Q: The target is a bacterial DUF211 domain-containing protein: MESVKRVVLDVLKPHQPNALEFSKAIAEVGNDYRVKLTVVEVDENTETLQIEIIGSSIDFEAVQATITSLGGSLHSIDEVEVLSEEDTE

The starting nanobody, numbered sequentially, is: QLQLVESGGGLVQPGGSLRLSCEASGFISDKLFNYWYRQAPGKQRELVAFIHFKGTTSYADSVKGRFTISRDNAKNTVYLQMNSLRPEDTAIYYCVTLDLGSSPAQLYWGKGTPVTVSS

Folding the sequences together gives this model.
């Protein structure tokens, strides 16, 4: 069974909510998500972000819905790590 | 299908208070993010406040200290208490619910309730 272990997303967000609140909302989608948010560029109305999410089984549809619900826009999926079975080593 | 119905909007003087309510009709899970958005004429829609099922709340800087979001799970109702209202708070206020317990996750918008703050 394949599970998504890591994604890196290019996201455009409005200035509100702030980066901390945005990151917390994404992390709360899963039980074990670790979220690293880097602000890449700040414009008059928006911020361009790189968001790294690590978890045992990332629910991408729920993450995307969460980003959209906060006024964000997913521009690209820059990195994805998928395992077909859990690593036993 | 879930419907969200806002109420409690209206006309109020600057410095006044209003309490908005958002009732959900239909089945919803216990994994919800609830939001209040607002849109003033000619402006982009903006996030005002949110509360998630674990109880964490967040507010736009423009409303911090004046607005409070809360949820009554027994009534499936989300509230926005708006105090010290200013003319700049004039907008249509939308209740929004993200149901993370559905598959796929479902985002629902209410029809909005107008709030006018003027003398």
């Amino acid at each position: 069974m394949e599970s998504v272990k890591r994604v890196v997303l290019d996201v455009l967000k409005p200035h509100q909510p702030n980066a901390l609140e945005f990151s917390k909302a994404i992390a709360e989608v899963g039980n074990d998500y670790r979220v690293k948010l880097t602000v890449v560029e700040v414009d008059e109305n928006t911020e361009t972000l790189q968001i790294e999410i690590i978890g045992s089984s990332i629910d991408f549809e729920a993450v995307q819905a969460t980003i959209t619900s906060l006024g964000g826009s997913l521009h690209s999926i820059d990195e994805v790590e998928v395992l077909s079975e859990e690593d036993t080593e | 299908q879930l419907q969200l119905v806002e109420s409690g909007g209206g006309l109020v003087q600057p410095g006044g208070s209003l309490r908005l309510s958002c009732e959900a009709s239909g089945f919803i899970s216990d994994k919800l993010f609830n939001y209040w958005y607002r849109q003033a004429p000619g402006k982009q829609r903006e996030l005002v406040a949110f509360i998630h099922f674990k109880g964490t709340t967040s507010y736009a800087d423009s409303v911090k200290g004046r607005f409070t979001i809360s949820r009554d799970n027994a009534k499936n109702t989300v509230y926005l208490q708006m105090n010290s209202l200013r003319p700049e708070d004039t907008a249509i206020y939308y209740c929004v619910t993200l149901d993370l317990g559905s598959s796929p996750a479902q985002l629902y918008w209410g029809k909005g309730t107008p709030v006018t703050v003027s003398s």

A: Every structure here is a computed prediction, and every effect is judged from the modelled interface rather than measured.

Q: What do T56S in the binder's CDR2 and P104H in its CDR3 do?

A: Together they are expected to hurt. One removes a methyl group and the other replaces a rigid proline. Neither the start nor this mutant has a reliable placement on the target, so contacts cannot explain the drop. The start remains the current lead.

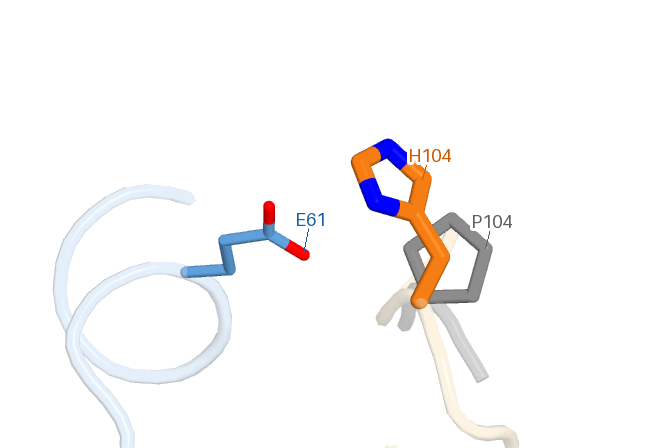
P104H near target E61, with the old side chain gray, the new one orange and the target blue. Only one of the repeated predictions is pictured each time, with dashes for its possible hydrogen bonds; some don't hold up in repeat predictions, and the text doesn't count them.

Q: What about L107Y in CDR3?

A: This swap is also expected to hurt. It exchanges leucine for a larger aromatic side chain, but with the binding position still uncertain, no particular contact can be blamed.

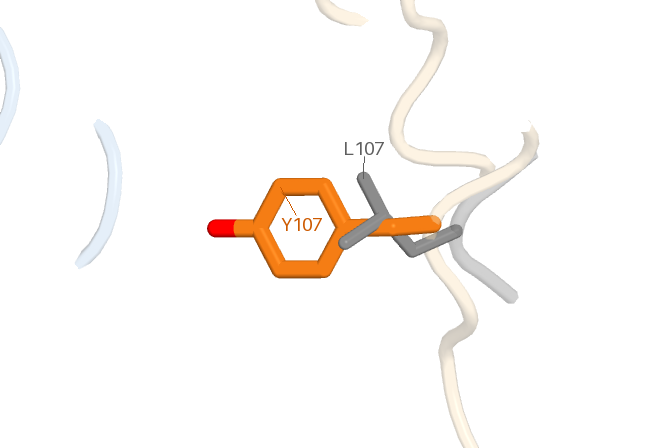
L107Y, with the old binder laid onto the new pose and no target residue close enough to draw.

Q: And T57I with S58N, in CDR2?

A: They are expected to help greatly, and this mutant becomes the current lead. The binder now settles into a well-defined position, with its N58 against E21 on a target helix, while its I57 makes no lasting contact. The polar amide may suit that acidic neighbor, or isoleucine may steady the binder itself. Neither swap can take the credit alone.

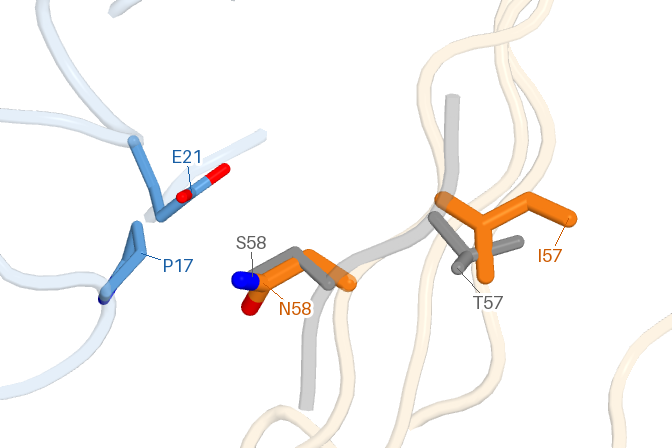
S58N and T57I with target P17 and E21.

Q: Building on that, how does L107H fare?

A: It is expected to hurt badly. Binder L107 rests against target S69, and with histidine there the complex is no longer predicted reliably. Since tyrosine also does worse, leucine's flexible, nonpolar side chain seems to fit better than a ring carrying polar atoms.

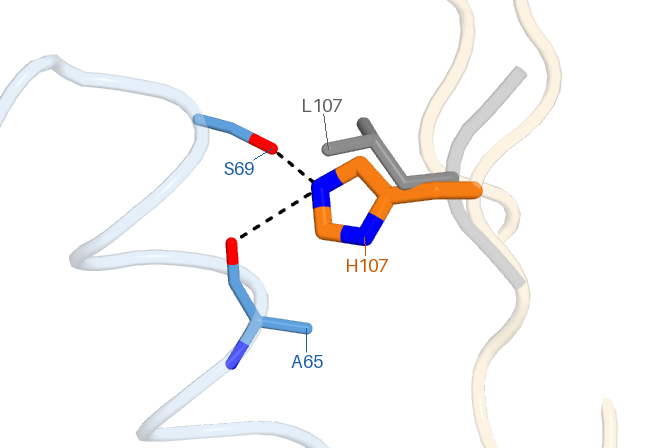
L107H with target A65 and S69.

Q: What happens with Y35F in CDR1 and L100Q in CDR3?

A: The pair is expected to hurt a great deal. In the current lead, Y35 hydrogen-bonds to target S69 and lies against S69 and L70, while binder L100 covers target A62. The mutant has no dependable placement. Phenylalanine lacks the hydroxyl for that bond, and glutamine makes a nonpolar contact residue polar, so either could be responsible.

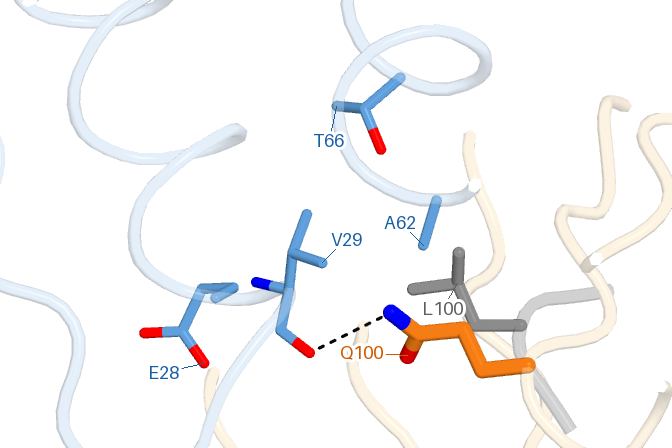
L100Q with target E28, V29, A62 and T66.

Q: How about F33V in CDR1 with L98F in CDR3?

A: These are expected to hurt severely. Binder F33 bridges two target helices, touching E28 and V29 on one and T66 on the other, and binder L98 sits against target A65 and T66. After the swaps, the binder's position is uncertain. Valine may leave a gap, or phenylalanine may crowd the helix.

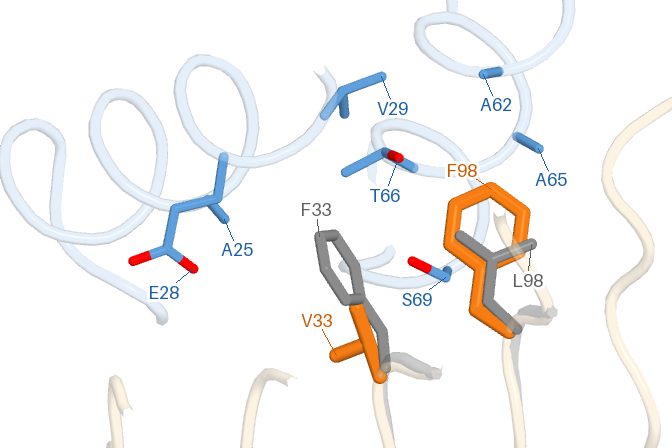
L98F and F33V laid onto the earlier design's pose, with target residues including E28, V29, A65 and T66.

Q: And F33Y by itself?

A: It too is expected to hurt badly. One added hydroxyl leaves no trustworthy arrangement of the complex. The space by target E28, V29 and T66 probably lacks the room, or a bonding partner, for a polar tip on the ring.

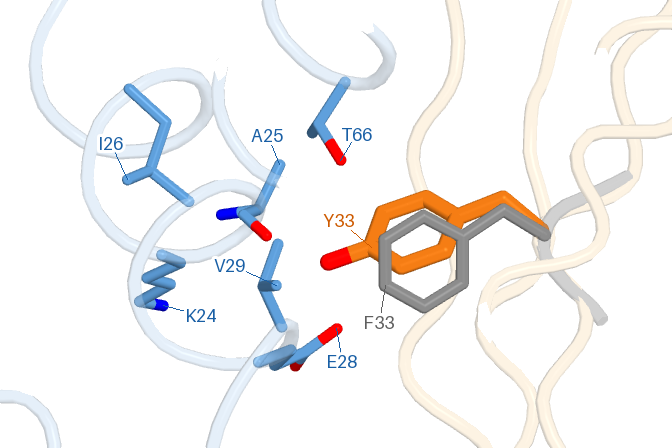
F33Y laid onto the earlier design's pose, with target residues including A25, E28, V29 and T66.

Q: What does H52L in CDR2 do?

A: It is expected to help, and it joins the current lead. Histidine touches target A25 and hydrogen-bonds to E28, whereas leucine gives up that bond and nestles against both. Nearby, binder K54 trades its bonds to the backbone of target E28 and G30 for one from its own backbone to E28. Covering alanine's methyl group and glutamate's carbon stem may be worth more here than the lost polar contacts.

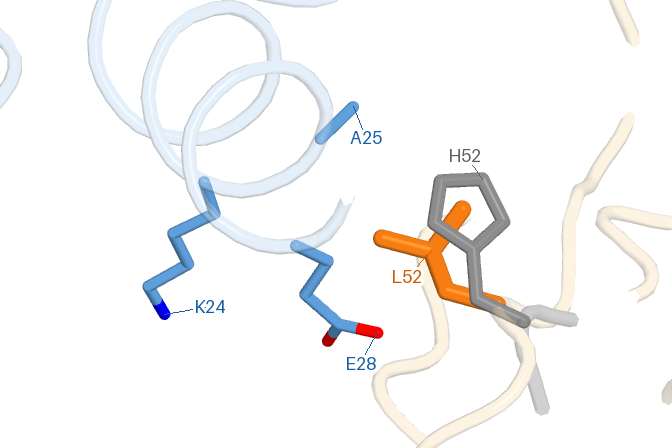
H52L with target K24, A25 and E28.

Q: What about F50L and F53D, also in CDR2?

A: This pair is expected to help, and both swaps are carried forward. Binder F50 lies against target P17 and L70, while L50 only grazes L70. Binder position 53 just brushes target E28, before and after. The contacts don't explain the gain, and the two effects cannot be separated.

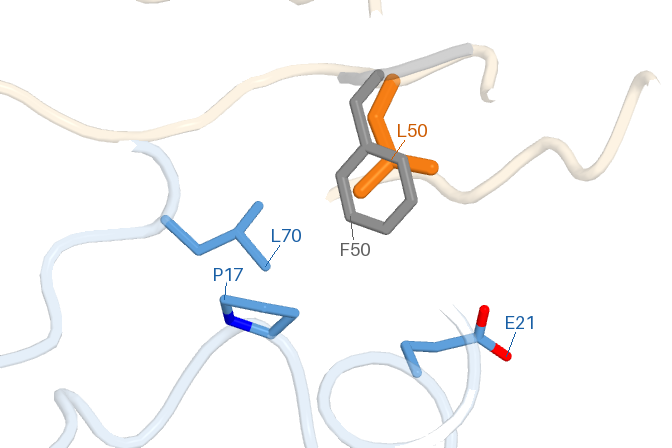
F50L with target P17, E21 and L70.

Q: How do L100V and L107D compare with the current lead?

A: They are expected to hurt. Binder position 100 shifts from target A62 to V29, which binder F33 now also touches, and D107 loses leucine's contact with target S69. CDR3 thus lets go of one helix at two points, plausibly because valine is too short and aspartate too polar to replace leucine.

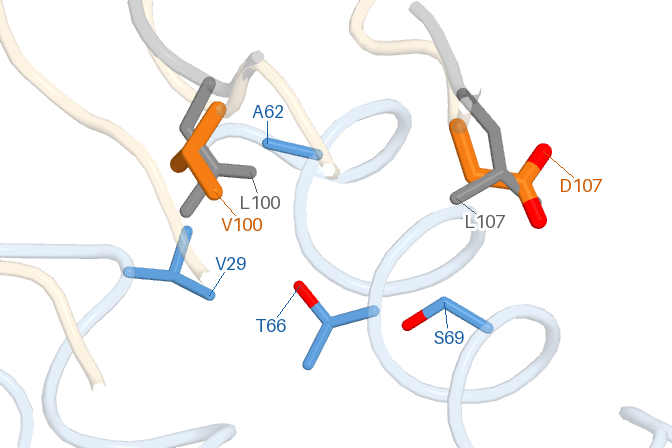
L100V and L107D with target V29, A62, T66 and S69.

Q: And F33N combined with P104S?

A: That mutant is expected to hurt greatly. The binder's F33 ring meets target A25, E28 and T66, but asparagine holds none of them. Binder position 104 only skims target E61 either way. Elsewhere, binder Y35 and L100 lose target L70 and A62, respectively. Binder Y37 gains a bond to the backbone of target G71, and binder D61 meets target Q16, but these loop contacts apparently cannot compensate.

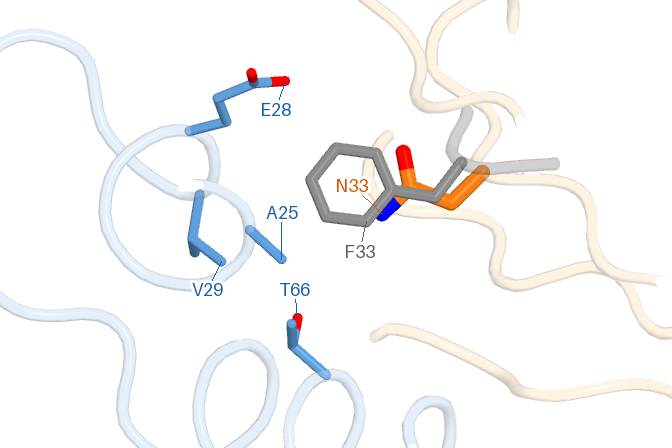
F33N with target A25, E28, V29 and T66.

Q: What comes of K54N and T56R in CDR2?

A: They are expected to hurt sharply. Binder T56 hydrogen-bonds to target E28, whereas R56 lies against target K24, bringing two positive charges together. Binder N54 still touches and bonds to E28, though no longer through its backbone as K54 does. Binder D53 also ends up near that negatively charged glutamate. The lost threonine bond and the two like-charge pairings are likely causes.

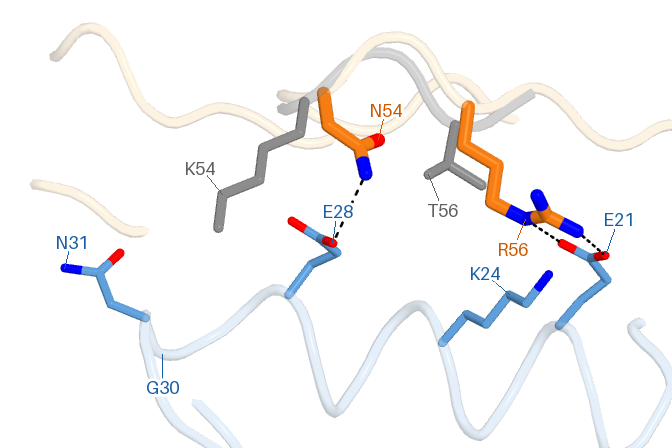
T56R and K54N with target residues including E21, K24 and E28.

Q: What does F33N do alone?

A: It is expected to hurt, though less than alongside P104S. Asparagine again loses the ring's hold on target A25, E28 and T66, and the same contacts with target G71 and Q16 appear. Binder K31 and K54 lose hydrogen bonds to target V29 and E28, respectively, and binder Y35 leaves target L70. The ring therefore seems to help seat its neighbors. The comparison also suggests that P104S adds harm in the double mutant, perhaps by loosening CDR3.

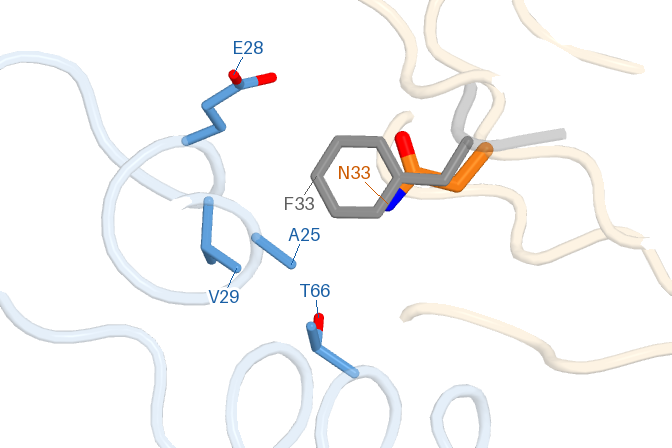
The single swap F33N with target A25, E28, V29 and T66.

Q: How about D53R?

A: It is expected to make little difference, so the current lead keeps D53. Aspartate hardly reaches target E28, while arginine hydrogen-bonds to target N31 and the backbone of E28 and G30. Binder F33 gains target V29, and the backbone of binder A105 bonds to target E61, but binder K31 loses its bond to V29. The new bonds may only repay the cost of shedding water and immobilizing a long side chain.

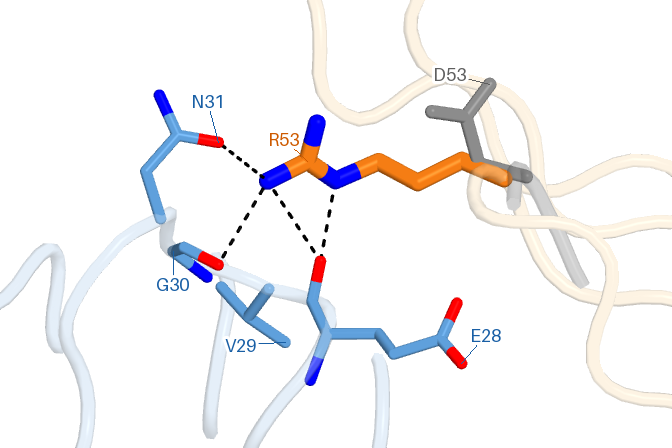
D53R with target E28, V29, G30 and N31.

Q: And L98R with L100D?

A: These swaps are expected to hurt severely. The two leucines cover A62, A65 and T66 along a target helix, and without them the binder finds no convincing position. That largely nonpolar patch probably offers charged side chains little in return for the water they would give up.

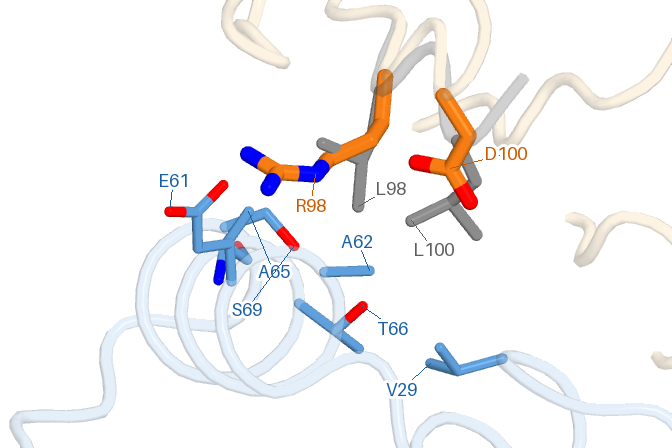
L98R and L100D laid onto the earlier design's pose, with target residues including A62, A65 and T66.

Q: What about F33R with L98V?

A: The combination is expected to hurt. Arginine replaces the ring's packing with hydrogen bonds to target T66 and the backbone of A25. Valine only brushes target A65 and S69, where leucine rests on A65 and T66. Binder K31 loses its bond to target V29, binder Y35 and L52 lose target L70 and E28, and binder D53 nears the like-charged E28. New contacts from binder Y37 and L107 to target G71 and T68 seem insufficient to offset the looser fit.

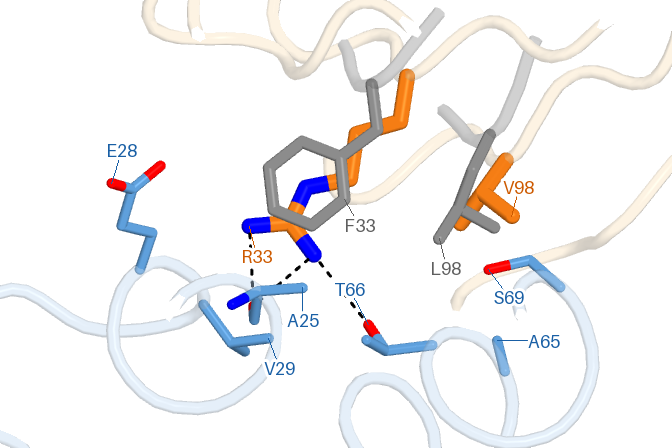
F33R and L98V with target residues including A25, A65, T66 and S69.

Q: Which design comes out best overall?

A: The one carrying F50L, H52L, F53D, T57I and S58N. Together these swaps are expected to help greatly relative to the start, and the interface is predicted with confidence. Its sequence is: QLQLVESGGGLVQPGGSLRLSCEASGFISDKLFNYWYRQAPGKQRELVALILDKGTINYADSVKGRFTISRDNAKNTVYLQMNSLRPEDTAIYYCVTLDLGSSPAQLYWGKGTPVTVSS

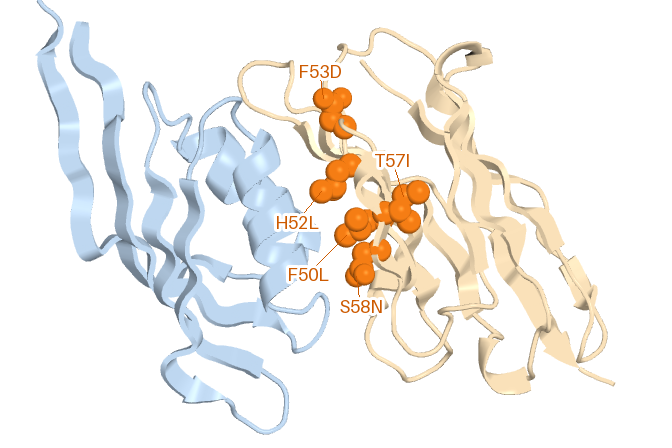
The whole final complex, with the target pale blue, the binder pale orange and side chains that differ from the start as orange spheres.

Q: What does this target want from a binder?

A: The predictions favor nonpolar side chains fitted closely to its helices. Binder F33 spans target A25, E28 and T66, with binder L52 beside it on A25 and E28. The binder's leucines at 98, 100 and 107 follow target A62, A65, T66 and S69. Single swaps support the choices at 33, 52 and 107, while the evidence for 98 and 100 comes from pairs.

Around that core, the favored design places hydrogen bonds: binder K31, K54 and T56 to target E28, K31 also to V29, and binder Y35 and Y37 to target S69. Binder L47 meets target P17, and binder N58, favored together with I57, meets target E21. Binder position 53 appears to tolerate either charge.

In the binder, the predictions argue against a smaller or more polar residue at 33, polar rings at 107, paired charges at 98 and 100, and like charges beside target K24 or E28. They do not reward extra hydrogen bonds that come at the expense of close packing.